# Nanobody variants against an ABM domain-containing protein

The surface covered by this nanobody combines a helical stretch, several strands and a loop, with nonpolar side chains lying among glutamates and lysines. It belongs to an ABM domain-containing protein from Bacteroidota.

Target sequence: MKNLKTDKIITLAELTIHPEFVEEVLPLANDTRKHILLEEGCESFSLLRKTDNPNVLVIFATYTSKQTYEWHLEQEYVKQFFAFLEGKLTEKPRMSYLGEL

Starting nanobody: DVQLVESGGGLVQAGGSLRLSCAASGFTFSDYTMYWGRQAPGKGREWVSDIGMYGGVAYYASSVKGRFTISRDNAKNTLYLQMNNLKPEDTALYYCVKGHMWQPPEEGVWGQGTQVTVSS

Predicted structure:
Amino acid sequence: MKNLKTDKIITLAELTIHPEFVEEVLPLANDTRKHILLEEGCESFSLLRKTDNPNVLVIFATYTSKQTYEWHLEQEYVKQFFAFLEGKLTEKPRMSYLGEL
Amino acid sequence: DVQLVESGGGLVQAGGSLRLSCAASGFTFSDYTMYWGRQAPGKGREWVSDIGMYGGVAYYASSVKGRFTISRDNAKNTLYLQMNNLKPEDTALYYCVKGHMWQPPEEGVWGQGTQVTVSS
């Protein structure tokens, strides 16, 4: 019988980066993505940018459960990325949880 | 064992000031974004302000911008909220919240709260 949680965590995050910092954020964002993709609980992680405003990075990700998402948030490479972003955004990150229909 | 202990609330007349404090323990304080939330009588919880891990970047709800100042002292594991020009609408239970950049405040760890009452 099934014994896994079926409630996935699907996130959409928008990071609006000061134009003067974009070039230094992109490499670290990509390296962080590489670590995240190795997580057992990460089903997908897309690192995107808006074509009409390339200073906006968009992250669309799926985690297998609330527990694996919370574990993900506690990883050193995630915390280091959050710390690196301090002072480089023009506004607070916009964050949404999504549900499948 | 995460502990968040708020203090500094009280009764104050409109136009007055209060400084709230939050003593944090049970986690590495400097690793986390910290938040103030509030809940007015009969209302839902409302985000008030948050501050980045190094204390250099802060964000505010439009209803408090220009009147409230969030700060932190990572050496003392303490979060602060300076509240100036208080209005009756600011009457609420104020909470210290441990969170992350990717996590809405309601998903964080909330303290017990400290009551702020603003009389007209």
């Amino acid at each position: 019988m099934k014994n896994l949680k079926t409630d996935k965590i699907i996130t959409l995050a928008e990071l609006t980066i000061h134009p003067e910092f974009v070039e230094e954020v992109l490499p670290l964002a990509n390296d962080t993505r590489k670590h995240i993709l190795l997580e057992e609980g990460c089903e997908s992680f897309s690192l995107l940018r808006k074509t009409d405003n390339p200073n906006v990075l968009v992250i669309f990700a799926t985690y297998t459960s609330k527990q694996t998402y919370e574990w993900h948030l506690e990883q050193e490479y995630v915390k280091q990325f959050f710390a690196f972003l301090e002072g480089k955004l023009t506004e607070k990150p916009r964050m949404s949880y999504l549900g499948e229909l | 064992d995460v502990q968040l202990v708020e203090s500094g609330g009280g009764l104050v007349q409109a136009g007055g000031s209060l400084r709230l404090s939050c003593a944090a323990s049970g986690f590495t304080f400097s690793d986390y974004t910290m938040y103030w939330g509030r809940q007015a009588p009969g209302k839902g919880r409302e985000w008030v302000s948050d501050i980045g891990m190094y204390g250099g970047v802060a964000y505010y709800a439009s209803s408090v911008k220009g009147r409230f100042t969030i700060s932190r002292d990572n050496a003392k594991n303490t979060l602060y909220l300076q509240m100036n020009n208080l209005k009756p609408e600011d009457t609420a239970l104020y909470y210290c919240v441990k969170g992350h950049m990717w996590q809405p405040p309601e998903e964080g760890v909330w303290g017990q709260g400290t009551q702020v009452t603003v009389s007209s």

All structures and outcomes here are computed rather than measured, with each effect judged by comparing predicted interfaces. Every variant is made from the best design so far, called the parent, and ranked against it. Residues are numbered sequentially along each chain, not by an antibody scheme, and CDR1 to CDR3 are the nanobody's binding loops.

Variant 1. G52->R puts a long, positive side chain in CDR2, where glycine only grazes the target's E86. The variant ranks worse than the starting design, which remains the parent. It cannot be placed on the target with confidence, so its contacts are unknown. Arginine could in principle pair with a glutamate, but there may be too little room here.

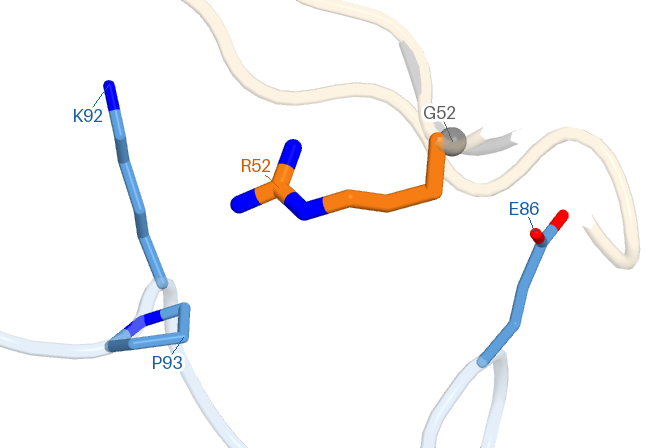
G52->R, laid onto the parent's pose near target E86, K92 and P93, with the old side chain in gray, the new one in orange and target residues in blue. In every panel, a dashed line is a polar contact in that particular model; the text follows the consensus of the predictions, so the two can differ.

Variant 2. E107->D shortens a CDR3 acid that forms a salt bridge with the target's K66 and rests against its Y97. This outperforms the parent in silico and is carried forward. The aspartate gives up the salt bridge but stays against Y97 and hydrogen-bonds to it. Elsewhere, binder Y32 gains packing against target K79, and binder P104 against target M95. The shorter side chain may let the loops settle closer.

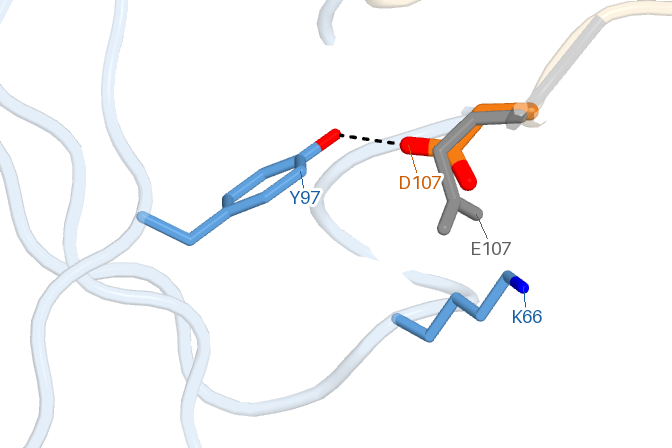
E107->D with the target's K66 and Y97.

Variant 3. In CDR2, Y59->M replaces a ring that lies along the target's loop residues E91 and K92. The calculation strongly disfavors it, and no reliable complex emerges. A flat ring plausibly covers the carbon stems of those charged side chains better than a flexible methionine can.

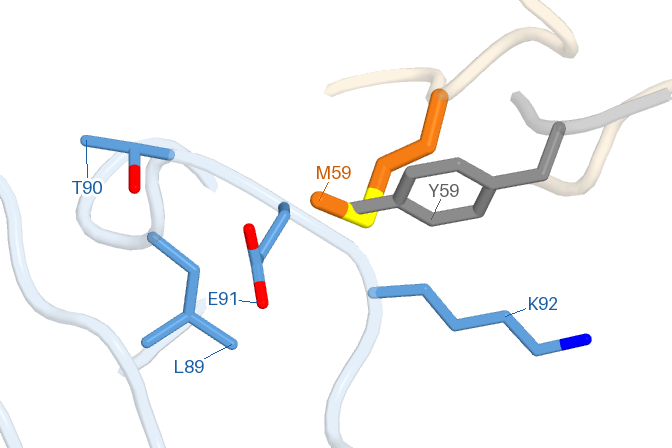
Y59->M beside target L89, T90, E91 and K92.

Variant 4. H100->T changes a CDR3 histidine that touches the target's L73 and F82 and hydrogen-bonds to its E74. The variant ranks far worse, and its position on the target is uncertain. Threonine can also form hydrogen bonds, but it is probably too short to reach all these partners.

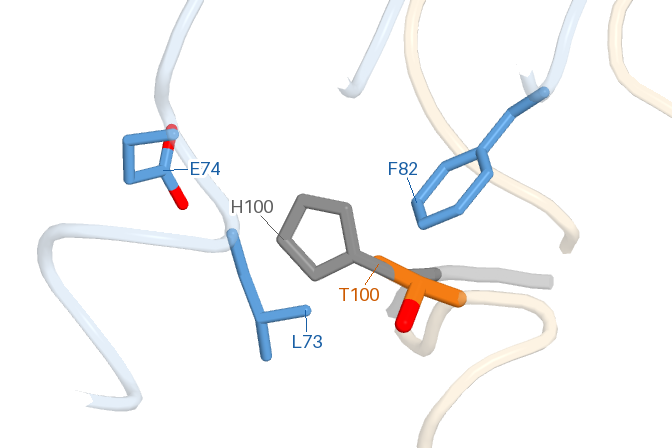
H100->T with target L73, E74 and F82.

Variant 5. M53->D and G56->A come together in CDR2. Both original residues hydrogen-bond through their backbones to the target's E86, and the methionine also leans on target F82 and A83. The pair is computed to be highly unfavorable, with no dependable structure to inspect. A charge against that nonpolar patch could be costly, or alanine could distort the turn around E86, but the two effects cannot be separated.

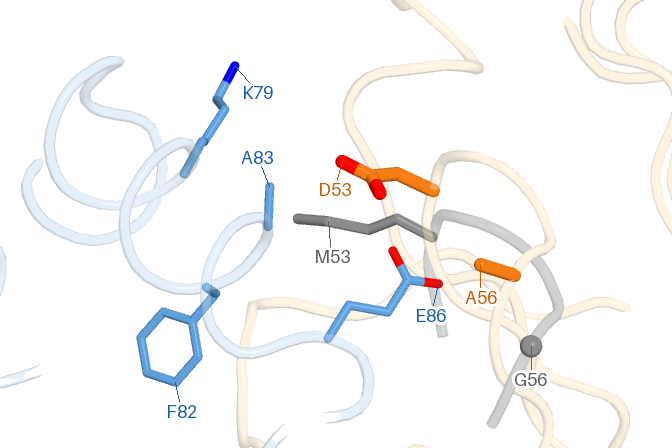
M53->D and G56->A near target K79, F82, A83 and E86.

Variant 6. Y32->F removes the hydroxyl from a CDR1 tyrosine that touches and hydrogen-bonds to the target's E74 and K79. Alongside it, Y54->R replaces a CDR2 ring lying over target A83 and E86. The combination underperforms by a wide margin in silico and yields no trustworthy binding geometry. Lost hydrogen bonds at position 32 are a plausible cause, though the arginine may matter as much.

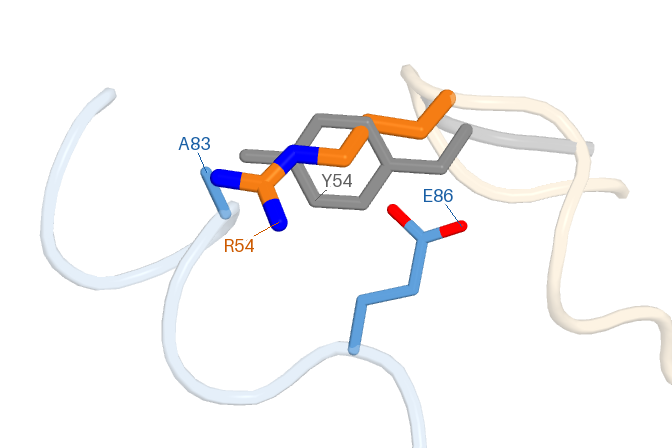
Y54->R, one of the two mutations, with target A83 and E86.

Variant 7. H100->V puts a small nonpolar residue in place of the histidine that spans target L73, E74 and F82. It ranks far below the parent, and the prediction does not settle on a complex. Valine and threonine are both short and branched near the backbone, so their shared result suggests that histidine's reach or ring shape matters.

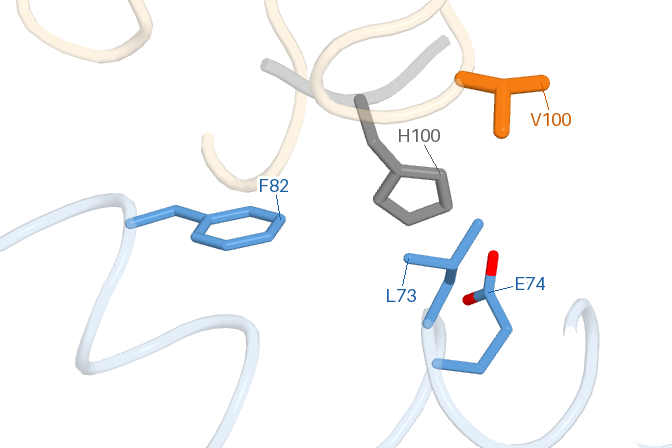
H100->V beside the target's L73, E74 and F82.

Variant 8. G52->K places lysine at the CDR2 glycine that brushes target E86. The mutation is heavily disfavored by the calculation, leaving no reliable contacts to read. As with arginine, a long, positive side chain may disrupt the loop whose backbone holds E86.

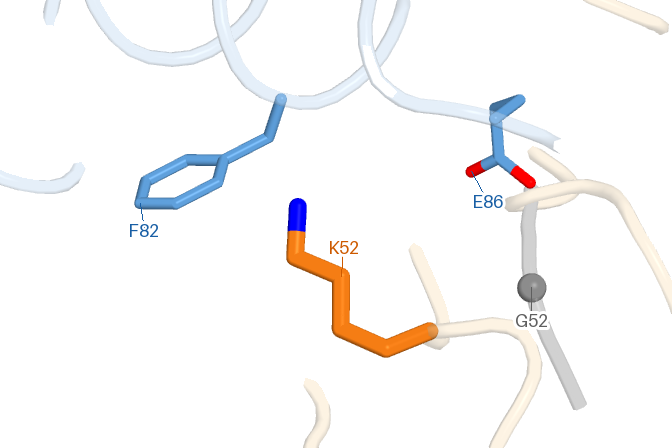
G52->K with target F82 and E86.

Variant 9. Y59->Q offers a polar amide where the tyrosine rests on target E91 and K92. This variant ranks far worse, and its placement is doubtful. Since neither nonpolar methionine nor polar glutamine can stand in, the broad aromatic side chain looks like the useful feature.

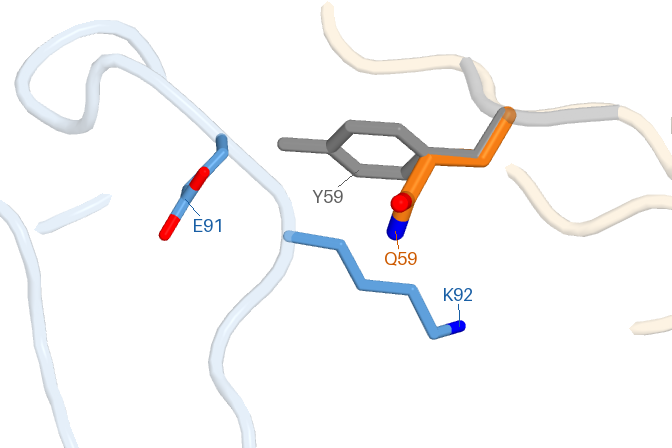
Y59->Q, superimposed on the parent's pose, with target E91 and K92.

Variant 10. M101->W enlarges a CDR3 residue nestled among the target's F82, L85 and P93. The change is computed to be very unfavorable, and no convincing arrangement of the two proteins results. Methionine can bend to fit an irregular hollow, whereas tryptophan's rigid double ring probably needs more space than this one offers.

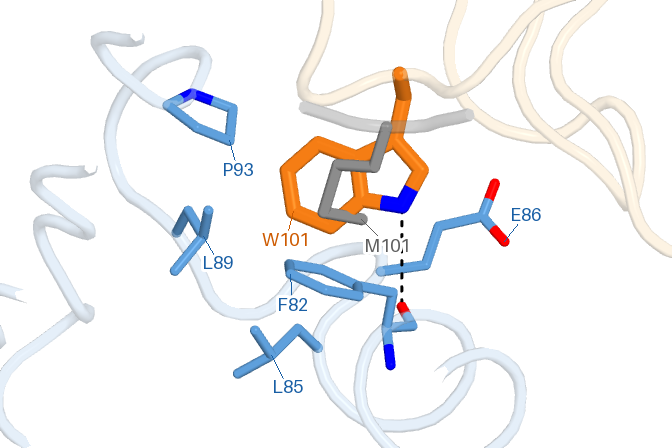
M101->W among target F82, L85, E86, L89 and P93.

Variant 11. P104->F swaps out a CDR3 proline that sits against the target's strand residues M95 and Y97. The ranking is essentially unchanged, and the parent is kept. Phenylalanine retains both contacts and adds target S96, while binder W102 loses touch with target P93. The gain and the loss may cancel.

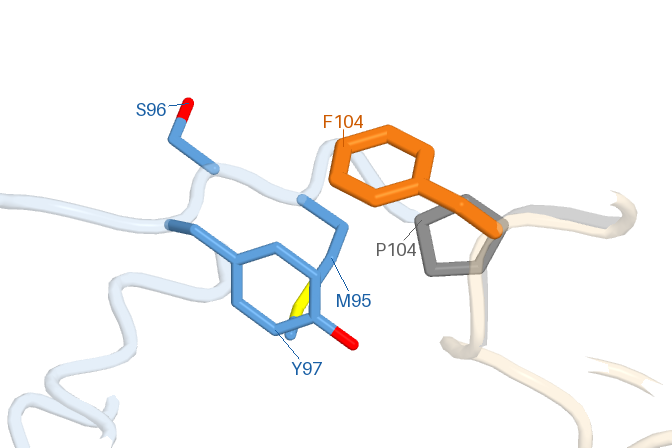
P104->F along target M95, S96 and Y97.

Variant 12. Y32->M replaces the CDR1 tyrosine that lies against target E74 and K79 and hydrogen-bonds to both. In silico it underperforms severely, with no well-defined position on the target. Methionine has neither the ring nor the hydroxyl, so it is likely a poor partner for this pair of charged helix residues.

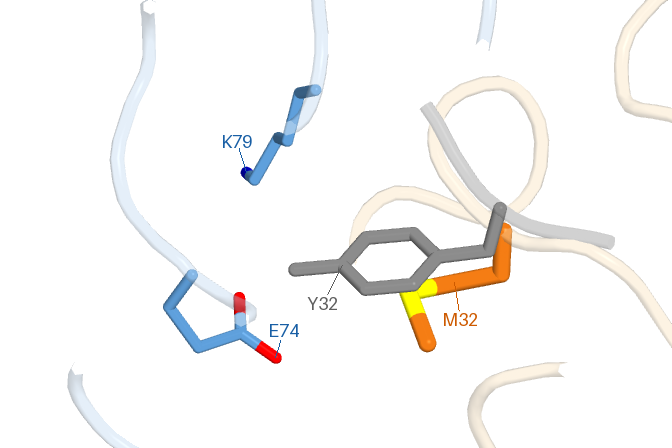
Y32->M with the target's E74 and K79.

Variant 13. V57->S and Y59->E make CDR2 more polar, where valine touches target E86 and tyrosine covers target E91 and K92. Together they rank far worse, and the modelled complex is too uncertain to interpret. The other substitutions at position 59 suggest that losing the ring could be enough. Repulsion from E91 or loss of the valine contact might add to the cost.

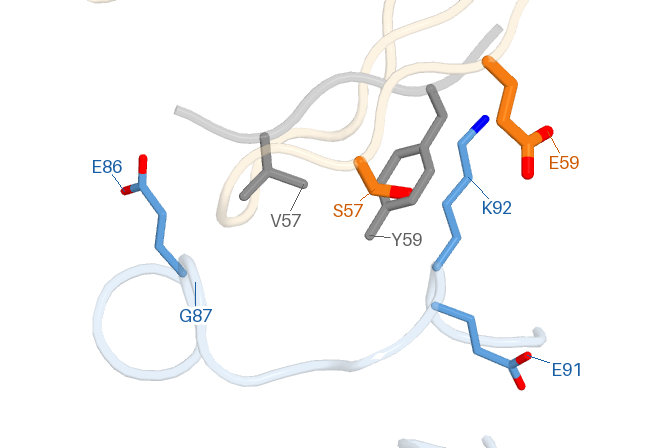
V57->S and Y59->E near target E86, G87, E91 and K92.

Variant 14. P104->V puts a branched side chain in place of the proline against target M95 and Y97. The calculation disfavors it. Valine keeps only the Y97 contact, and packing is also lost between binder Y32 and target K79, and between binder W102 and target P93. Proline and phenylalanine both reach M95, which may be why they fare better.

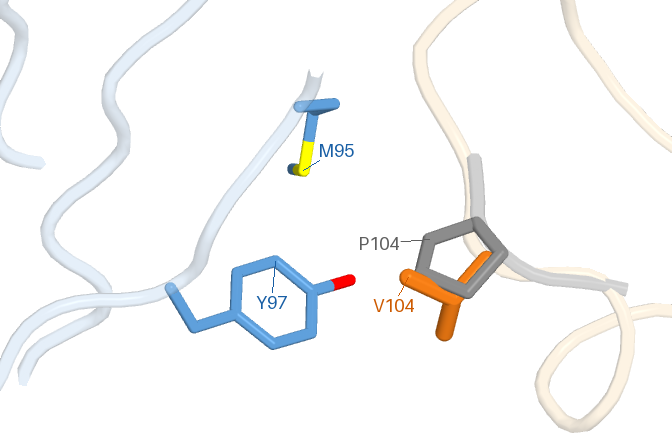
P104->V with target M95 and Y97.

Variant 15. Y54->N shrinks the CDR2 residue that covers target A83 and E86 and bonds to E86 through its backbone. The variant ranks about level with the parent and is not carried forward. Asparagine keeps the E86 contacts and adds a side-chain hydrogen bond to it, but the A83 contact goes, as does the backbone bond from binder G56 to E86. The new bond seems only to make up for what is lost.

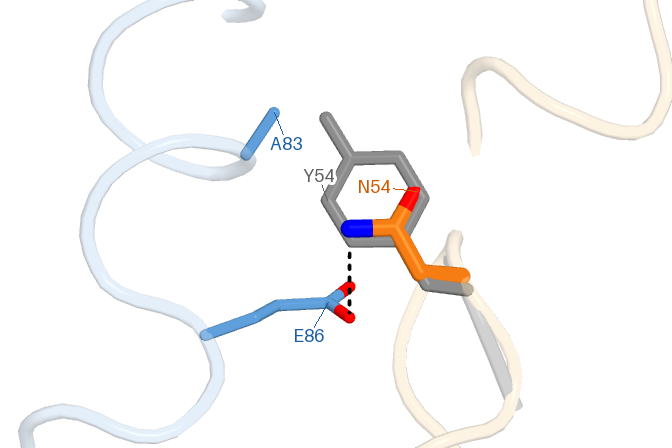
Y54->N beside target A83 and E86.

Variant 16. W102->F trims a CDR3 aromatic lodged in a nonpolar pocket formed by the target's A13, L15, I59, F81, F82, P93 and M95. It ranks far better and becomes the parent. Phenylalanine gives up F81 and M95, keeps the rest, and gains a backbone hydrogen bond to target Y69. Binder Q103 now meets target L73, and binder D107 forms a salt bridge with target K66. The smaller ring probably lets all of CDR3 seat more comfortably, even though it touches less of the pocket.

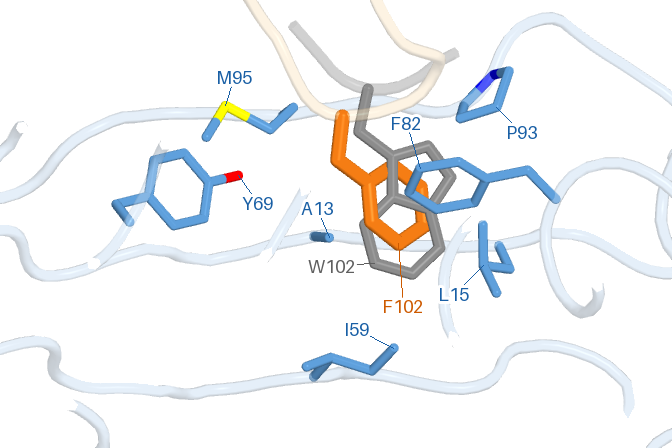
W102->F among target A13, L15, I59, Y69, F82, P93 and M95.

Variant 17. Y35->E introduces an acid at a CDR1 position in only glancing contact with target K92. The result is computed to be strongly unfavorable. The glutamate finds no lasting partner on the target. Binder H100 trades its hydrogen bond to target E74 for one to the backbone of L73, and binder F102 picks up target M95. Binder D31 loses its packing on target K79, but also moves clear of the like-charged E76. These mixed changes do not readily explain so large a drop. The tyrosine may be supporting the nanobody's own loops.

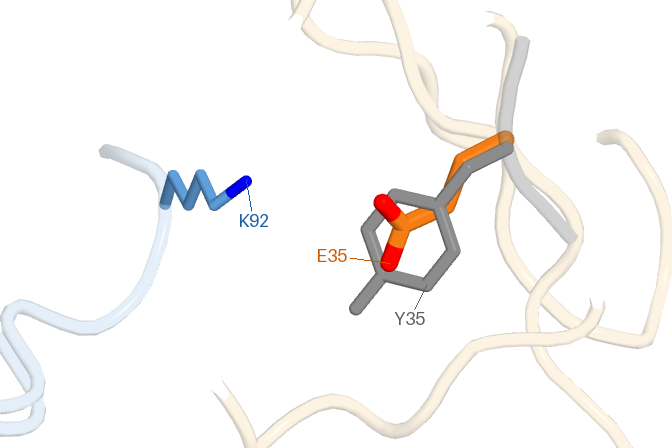
Y35->E with the target's K92.

Variant 18. Y59->E is paired with Q103->F, altering both the CDR2 ring on target E91 and K92 and the CDR3 glutamine beside target L73. This variant greatly underperforms the parent in silico, and how it would dock is unclear. The result matches every other replacement of Y59, so it says little about phenylalanine at position 103.

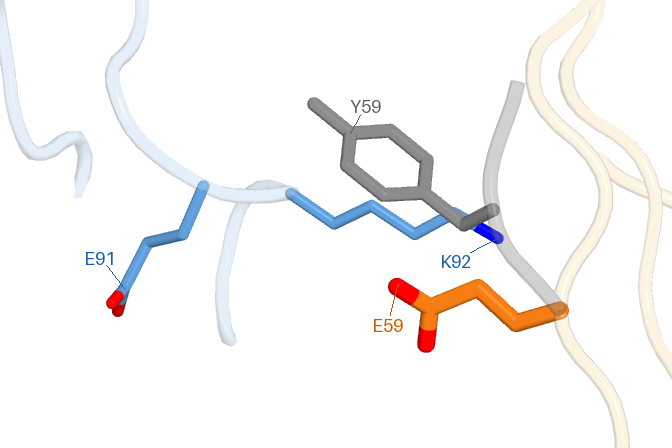
Y59->E, one of the two mutations, with target E91 and K92.

Variant 19. G52->A adds a methyl group where glycine skims target E86, and Y54->F removes the hydroxyl from the ring over target A83 and E86. The calculation favors the pair, and both mutations are kept. Alanine now rests against E86, while phenylalanine preserves the tyrosine's contacts, including the backbone hydrogen bond. Binder Y59 gains target P93, as binder F102 exchanges P93 for M95. A methyl may fill a gap too small for arginine or lysine, but neither mutation is tested alone, so neither can take the credit.

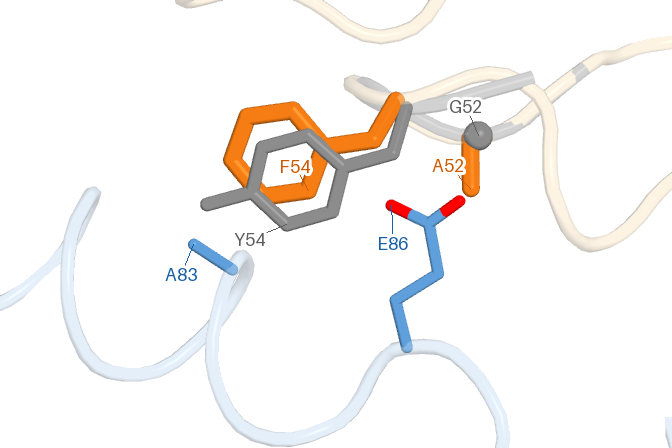
G52->A and Y54->F beside target A83 and E86.

The best design overall is variant 19, which carries G52->A, Y54->F, W102->F and E107->D. It ranks far better than the starting nanobody, and its interface is predicted with confidence.

Final nanobody: DVQLVESGGGLVQAGGSLRLSCAASGFTFSDYTMYWGRQAPGKGREWVSDIAMFGGVAYYASSVKGRFTISRDNAKNTLYLQMNNLKPEDTALYYCVKGHMFQPPEDGVWGQGTQVTVSS

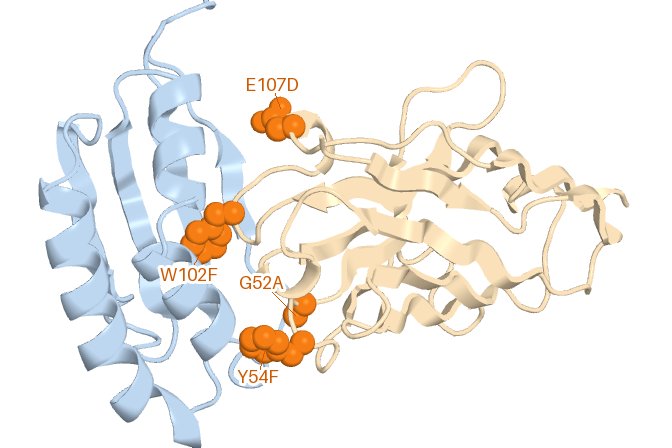
The whole final complex, with the target in pale blue, the binder in pale orange and the side chains that differ from the start as orange spheres.

Against this target, the predictions favor a CDR3 that fits the nonpolar pocket without overfilling it. Phenylalanine at binder position 102, facing target A13, L15, F82 and M95, gives the largest single gain, and both it and the neighboring M101 rank far above tryptophan. Position 104 accepts proline or phenylalanine, which reach both M95 and Y97 on the target, and does less well with valine. At 107, aspartate is preferred to glutamate beside target K66 and Y97.

Around that pocket, the calculation favors rings against the target's charged residues: binder Y32 on E74 and K79, binder H100 on E74, and binder Y59 along E91 and K92. Binder Y35 is also worth keeping despite its scant contact. Salt bridges from binder D31 to target K79 and from binder D50 to target K92 appear in both the starting and final models, though no variant tests them.

In CDR2, the favored designs hold target E86 with backbone hydrogen bonds from positions 53 to 56, keep position 52 small and retain the nonpolar M53, while position 54 allows some variety. The predictions argue against long, positive side chains at 52, short branched ones at 100, and giving up the tyrosine at 32, 35 or 59. They also caution against adding a charge simply because the target has an opposite one nearby.